# Mutating a minibinder against a Helicobacter ABC transporter ATP-binding protein

Our target was the ATP-binding protein of an ABC transporter from Helicobacter.

Target sequence: MLVVENLSKAYGSKVVLQDLSFSLKTGEIVGLLGANGAGKSTLLKILAGLLREHSGAVSLHGLPIGLESKRITAYCPDRPIYPPSHTASNLLSLCADFFSDFDKERALQLIERFKISLEQPFKSFSKGQKERLQLILALSRKAQLFLFDEPLGGIDPLGRQEILELIACEREQESTMLIATHLVADIQDCLDKAIFMQNGHLIAFEDTATLKERYESVEKAYKDLLHV

Starting binder, 81 residues: DDDDDDDKTKKLLKELLKYLKDFIKYYKKAKKDEDDDDDDDDDKDQIRIFVDQFMPGMSGGSEDSVKKFKKIPKKVIDKLF

The two are predicted to dock like this:
């Protein structure tokens, strides 16, 4: 479903990704685990079609990364990206107009569930509220690939479990999720597989069942494999 | 090539330009109120990511839809990308 072959990326002389190869199957929730600076955001941006200058090959359902692959990909970045003076109601209308796969009724239900104001401008939300709204808008797409960059980062520890349940319950049929995070303890129980990244390298890619058997937990595997 | 598709694309482009103007206005106000050298790169990345997410929705299968981004001032595009 997603195939990455020998992917490398540099900014001038600074190498950020080195020779990454892996594939994701349909229906998997996969953790992209590593410290900040490991290359996780750069990888997600390449998969989302935001960074086009790289070596190697990437394909999604046999499509090269481009306009067609982007129609079936939902990308949620690690920071707020929406215009500050617009309301959640404005953003819902924008998403419904621009994305044919956007489910506005689902978005409204999630907005109500998380008690997000429809009429409050985006700039007046807390960082956690901004991240929740962005996550809701991405999850309301019927995408085949979801790319989440640190989706728990601005959410308090008590709220993280609710978001994880939403990700697990609100995932659409046979969709695949790649979740970049350094918060391994919080995410580990919802993952089918884990990719471990360090310094732009893929260190390991394993089923979480295998990791639990070998290391007792995905978090323990993270610490052992990445020497942290 | 439906006239409705071209009209819808023009309407969506006008809406995107409206959001870009809002970003630019907010960005200028934020720089005036704060002393932060790193915010410029973050703001450019935010706007670029926002625009990019909506580009496939505007393409609708028409090659000329991409060319309509020529109406966005080059100065604005250069600051975003």
């Amino acid at each position: 479903m997603l195939v990455v072959e020998n992917l490398s990326k540099a900014y001038g002389s600074k190498v950020v990704l080195q020779d990454l190869s892996f594939s994701l199957k349909t229906g998997e929730i996969v953790g992209l685990l590593g410290a900040n600076g490991a290359g996780k955001s750069t990888l997600l941006k390449i998969l989302a079609g935001l960074l086009r200058e790289h070596s190697g090959a990437v394909s999604l359902h046999g499509l090269p990364i481009g306009l067609e692959s982007k129609r079936i990909t939902a990308y949620c970045p690690d920071r707020p990206i929406y215009p500050p003076s617009h309301t959640a109601s404005n953003l819902l209308s924008l998403c419904a107009d621009f994305f044919s796969d956007f489910d506005k009724e689902r978005a409204l239900q999630l907005i109500e569930r998380f008690k997000i104001s429809l009429e409050q401008p985006f700039k007046s939300f807390s960082k956690g509220q901004k991240e929740r709204l962005q996550l809701i808008l991405a999850l309301s797409r019927k995408a085949q690939l979801f790319l989440f960059d640190e989706p728990l980062g601005g959410i308090d520890p008590l709220g993280r479990q609710e978001i994880l349940e939403l990700i697990a319950c609100e995932r659409e049929q046979e969709s695949t999720m790649l979740i970049a995070t350094h918060l391994v303890a919080d995410i580990q129980d919802c993952l089918d597989k884990a990719i471990f990244m360090q310094n732009g390298h893929l260190i390991a890619f394993e089923d979480t069942a295998t990791l639990k058997e070998r290391y007792e937990s995905v978090e323990k595997a993270y610490k052992d494999l990445l020497h942290v | 090539d439906d006239d409705d598709d071209d009209d819808k694309t023009k309407k969506l482009l006008k809406e995107l330009l409206k959001y870009l103007k809002d970003f630019i206005k907010y960005y200028k106000k934020a720089k005036k109120d704060e002393d932060d050298d790193d915010d410029d790169d973050d703001d450019k990345d935010q706007i670029r990511i926002f625009v990019d997410q909506f580009m496939p929705g505007m393409s609708g299968g028409s090659e000329d839809s991409v060319k309509k981004f020529k109406k966005i001032p080059k100065k604005v595009i250069d600051k975003l990308f």

Every structure and every change in binding here was predicted by computation, not measured.

## L12H, F50L and S59D

With L12H, F50L and S59D, the binder's predicted hold on the target loosened. In the starting design, our first working design, L12 on helix 1 lay against target D97 and F98, while F50 on helix 2 nestled among target I81, Y82, P83 and L94. S59, in a loop, only grazed target R71. The variant had no reliable placement, so lost hydrophobic packing was only a plausible explanation.

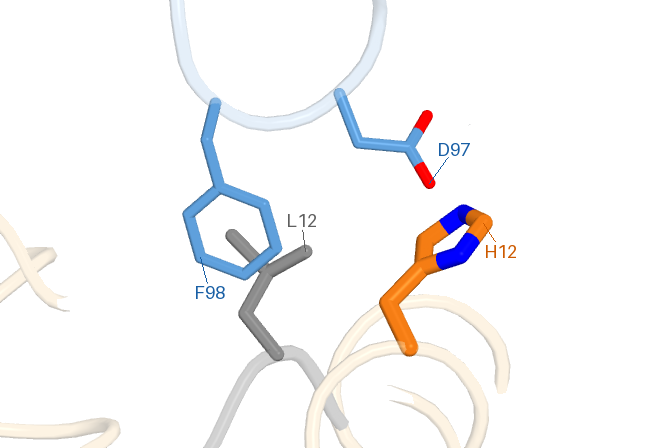
Binder L12H beside target D97 and F98, with the old side chain gray, the new one orange and target residues blue. Throughout, dashed lines are the polar contacts of just the one model drawn; the text counts only contacts that most of the models share.

## D22N and F50L

Against the working design, D22N with F50L came out weaker in the prediction. Binder D22, on helix 1, had rested on target P83 and hydrogen-bonded to S85 and H86. Asparagine removed its charge, and leucine removed the ring at 50. With no trustworthy complex, we could not tell which mattered.

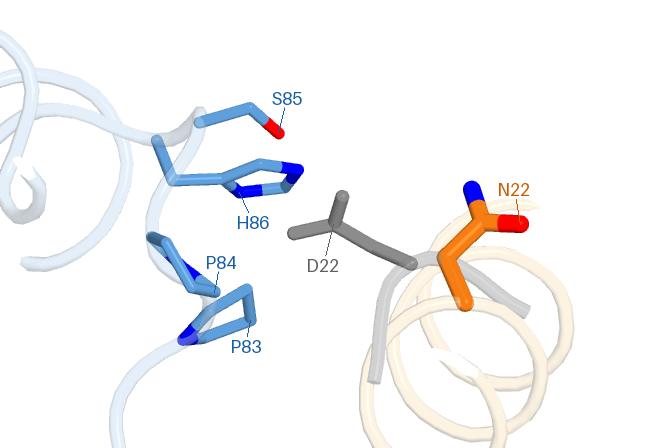
Binder D22N beside target P83, P84, S85 and H86.

## D22Q, I49L and F50I

Together, D22Q, I49L and F50I reduced predicted affinity. Binder I49, on helix 2, had fitted against target L50, Y75, P77 and I81. These mutations kept positions 49 and 50 hydrophobic but reshaped both, which may have spoiled the fit. The variant's position on the target was again uncertain.

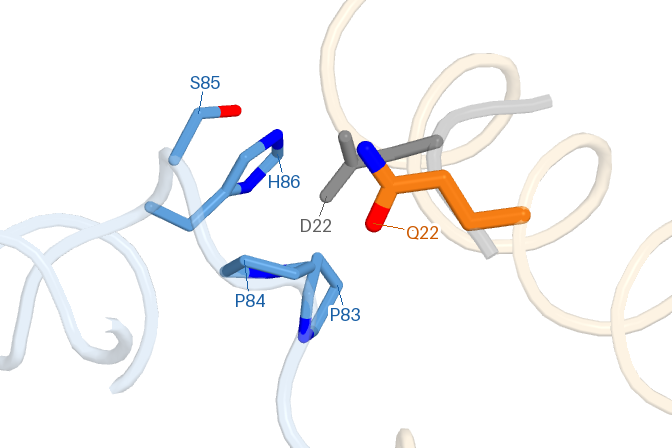
Binder D22Q near target residues P83 through H86.

## D22Y, Y26I and F50M

Consider D22Y, Y26I and F50M. Relative to the working design, expected affinity was lowered. Binder Y26, on helix 1, had leaned on target P84, and aromatic rings often pack well against proline. This variant gave up that ring and the one at 50, and put a bulky side chain at 22. No dependable structure emerged to separate these effects.

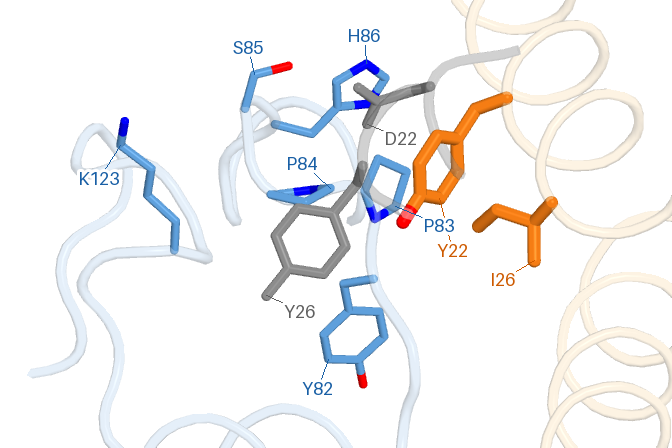
Binder D22Y and Y26I with target Y82 through H86 and K123.

## Y19F and Q53V

With Y19F and Q53V in place, the modelled binder engaged the target less well than the working design did. Binder Y19, on helix 1, had packed against target P83, H86 and L94. Q53, on helix 2, had hydrogen-bonded to the backbone of target Y75, which a valine side chain cannot do. That was a possible cause, though the variant could not be placed with confidence.

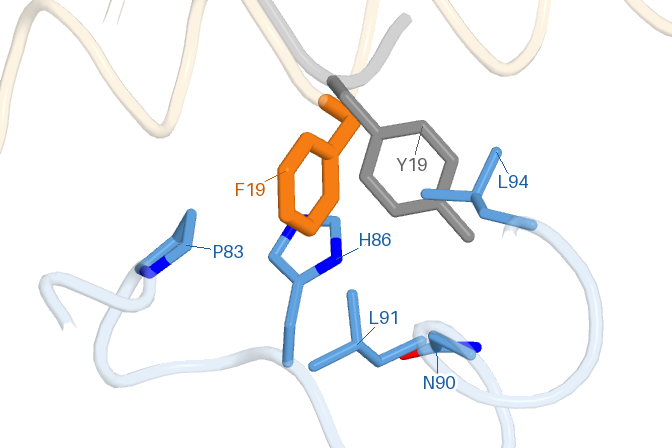
Binder Y19F among target P83, H86, N90, L91 and L94.

## I49V, F50L and D52G

With I49V, F50L and D52G, the computed grip slackened. Binder D52 had touched target L50 and formed a salt bridge with target K70. Glycine removed that charge and tends to destabilize helices, while the other mutations shrank hydrophobic side chains. The binding arrangement was unresolved, and we still had the starting design.

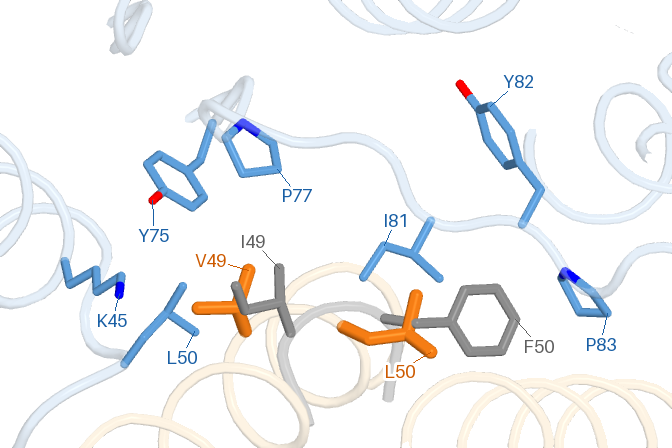
Binder I49V and F50L with target K45, L50, Y75, P77, I81, Y82 and P83.

## P56S

P56S, compared with the working design, was predicted to bind more strongly. At this position, late in helix 2, proline and serine both packed against target K70. Elsewhere, binder E15 gained contact with target L94 and F98, while binder D22 lost touch with P83. Serine restored a backbone NH and some flexibility, perhaps letting the binder settle differently. This became the working design.

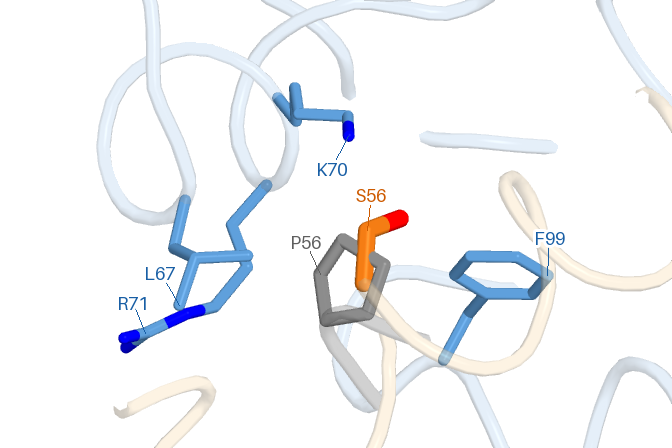
Binder P56S near target L67, K70, R71 and F99.

## Y19Q and F50M

The Y19Q and F50M pair diminished computed affinity. In the working design, binder Y19 now also hydrogen-bonded to the backbone of target N90. Both Y19 and F50 covered target P83 and L94, and a polar glutamine and a flexible methionine may have covered that greasy surface poorly. No convincing complex was available to check this.

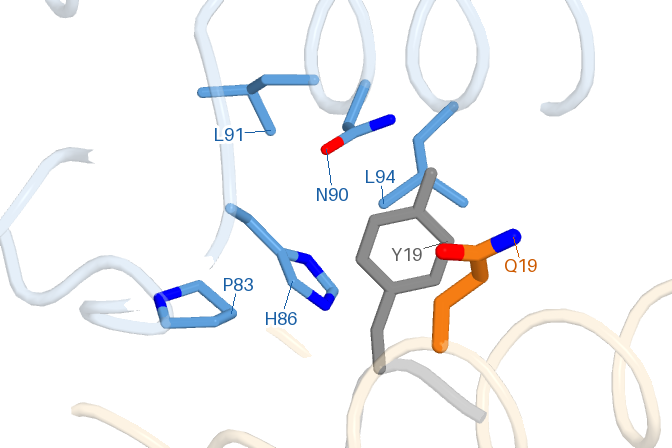
Binder Y19Q facing target P83, H86, N90, L91 and L94.

## Y19I and D45E

Now take Y19I and D45E. Predicted affinity rose above that of the working design. Binder I19 kept the packing on target P83, H86 and L94 but gave up N90, so neither the ring nor its hydrogen bond appeared essential. On helix 2, E45 preserved the salt bridge to target K45, while binder E15 slipped off F98. These contacts did not explain the gain. Both mutations were carried forward.

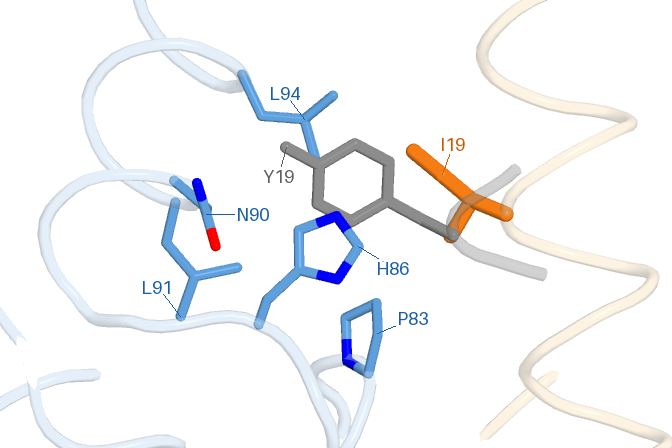
Binder Y19I with target P83, H86, N90, L91 and L94.

## S56R

With S56R in place, the target was engaged about as well as before in the model. Binder S56 had packed on target K70 and, in this working design, made a backbone hydrogen bond to target R71. Arginine kept the packing, lacked that bond and brought a positive charge near K70. The position evidently tolerated this, but we kept serine.

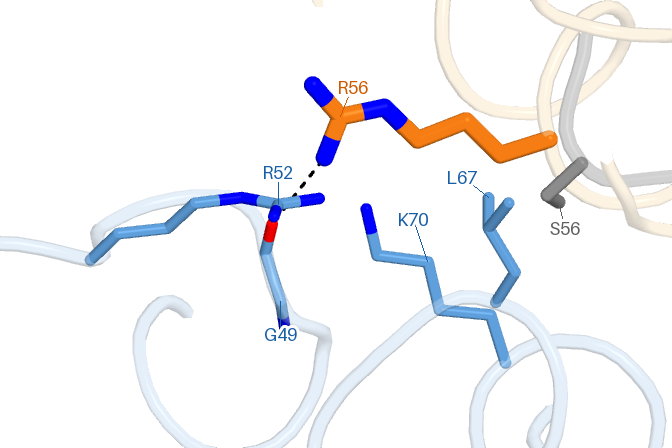
Binder S56R near target G49, R52, L67 and K70.

## L12F and Y27Q

With L12F and Y27Q, the predicted hold loosened greatly. Binder F12 still reached target F98 but no longer D97, and nearby binder E15 moved away from L94 and D97. Binder Y27 had only brushed target P84, and glutamine made no lasting contact. The larger ring at 12 may have shifted helix 1, although Y27 could have mattered for the binder's own fold.

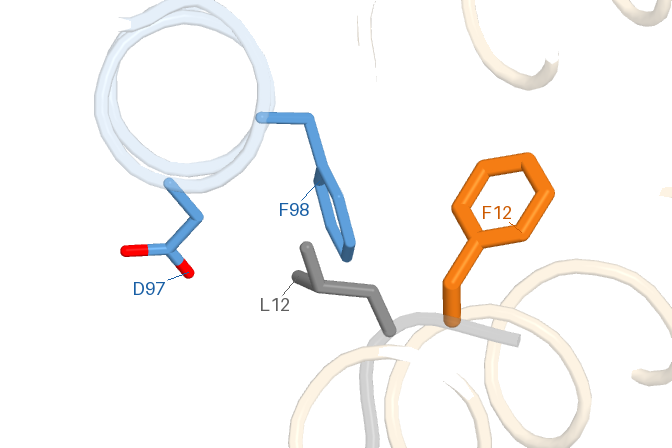
Binder L12F beside target D97 and F98.

## F23L and I49L

Set against the working design, F23L with I49L was computed to be weaker. On helix 1, binder L23 kept target Y82 and P83, trading P84 for I81. Binder L49 retained only target L50, losing Y75, P77 and I81. New contacts, binder D22 with P84 and binder S59 with L67, did not compensate. Isoleucine's branching seemed to suit this patch better, though the mutation was never tested alone.

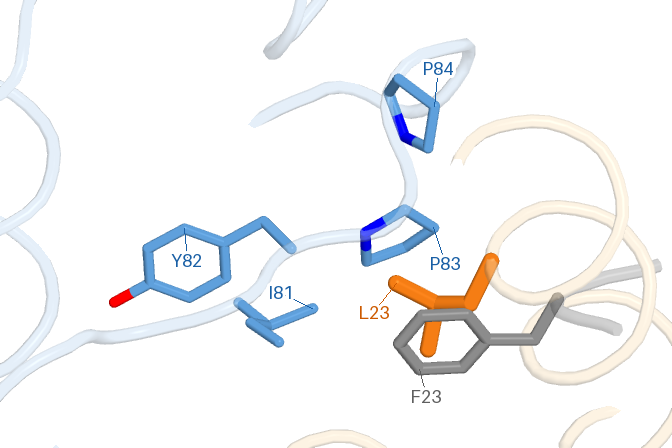
Binder F23L against target I81, Y82, P83 and P84.

## E15D and K70I

The E15D and K70I mutations were roughly neutral for predicted affinity. Binder E15 had packed on target L94 while sitting near the like-charged D97. The binder's own K70, on helix 3, had been near the positive target R52. Neither replacement touched the target consistently, so lost packing may have offset relieved repulsion. The working design stayed.

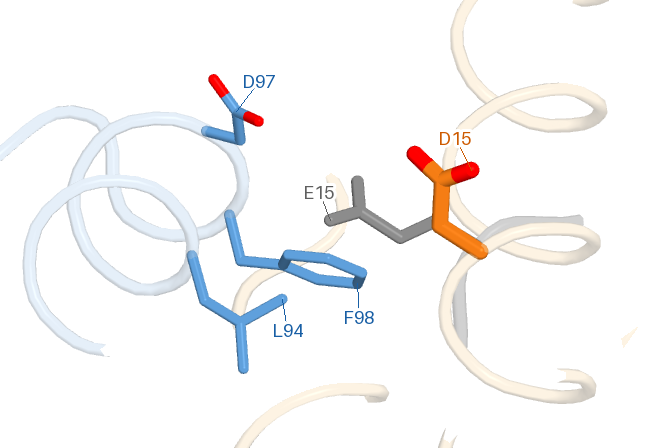
Binder E15D near target L94, D97 and F98.

## L12Y and L16K

Consider L12Y and L16K. Expected affinity fell far below the working design's. Both binder leucines, a helical turn apart, had packed on target F98. A bulkier residue and a charged one probably suited that ring poorly, but the model found no secure way to seat this variant.

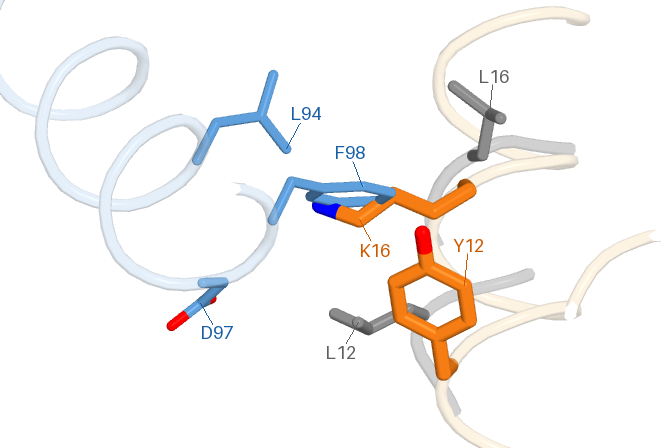
Binder L12Y and L16K, laid onto the working design's pose, with target L94, D97 and F98.

## E15R, F23Y and R48M

With E15R, F23Y and R48M in place, the target was predicted to be engaged better. Binder R15 gave up packing on L94 but turned the repulsion with target D97 into a salt bridge. Y23 kept its ring on target Y82, P83 and P84, reached I81, and hydrogen-bonded to the backbone of I81 and Y82. Binder R48 had scarcely met target L50, and methionine made no persistent contact. The new polar interactions were the likeliest contributors, and all three mutations went forward.

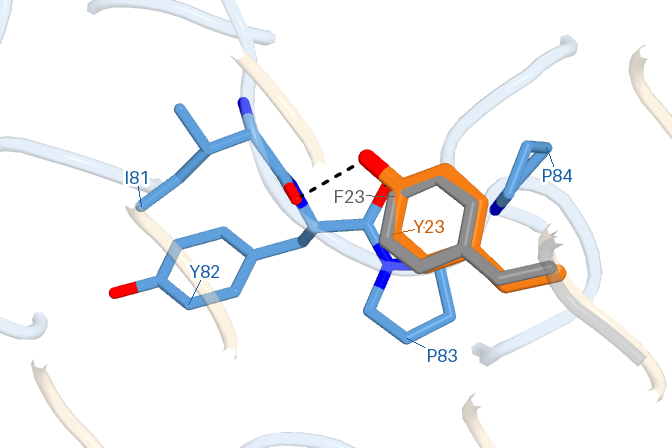
Binder F23Y with target I81, Y82, P83 and P84.

## D43Y and K70E

With D43Y and K70E, the modelled hold tightened. Binder position 43, on helix 2, stayed clear of the target before and after. Binder K70 had sat near target R52 and K70, and glutamate removed that repulsion without forming a stable contact. Meanwhile, the backbone of binder S56 and G57 hydrogen-bonded to target R71, and that of M58 to F98. Charge relief may have helped, but K70I had brought no gain alongside E15D, so the cause remained open. We kept both mutations.

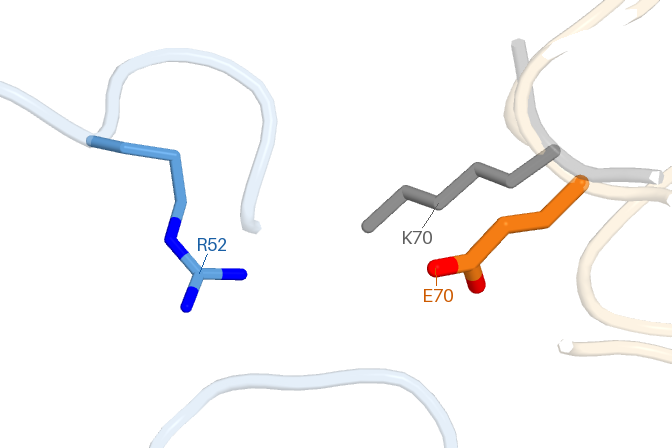
Binder K70E near target R52.

## The resulting design

That variant was the best overall, predicted to bind far better than the start and with a confidently modelled interface. It carried E15R, Y19I, F23Y, D43Y, D45E, R48M, P56S and K70E.

Final sequence: DDDDDDDKTKKLLKRLLKILKDYIKYYKKAKKDEDDDDDDDDYKEQIMIFVDQFMSGMSGGSEDSVKKFEKIPKKVIDKLF

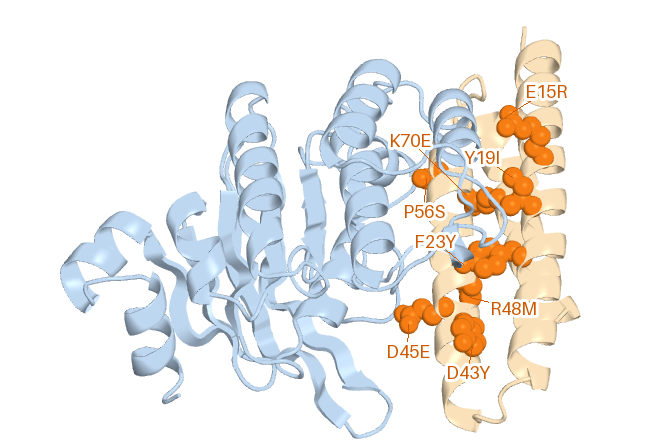
The whole final complex, with the target pale blue, the binder pale orange and side chains that differ from the start as orange spheres.

## What the predictions favored

The predictions favored a hydrophobic center. Binder L12 and L16 covered target F98, I19 met P83 and L94, and Y23 and Y26 lay along the stretch from I81 to P84. On helix 2, I49 fitted against target L50, Y75, P77 and I81, while F50 and the untested F54 packed around Y82 and L94.

Around that center, they favored complementary charges: binder R15 for target D97, and acids at 42, 45 and 52 for target R79, K45 and K70. Binder Y23, Q46 and Q53 supplied hydrogen bonds to the target's backbone, and serine was preferred over proline at 56.

They argued against larger rings at binder position 12, lysine at 16, and replacing D22, I49 or F50. Those warnings all came from combined mutations, and every change at 22 came with one at 50. Still, every variant that lost F50 was predicted to bind less well, making that ring a sensible one to keep.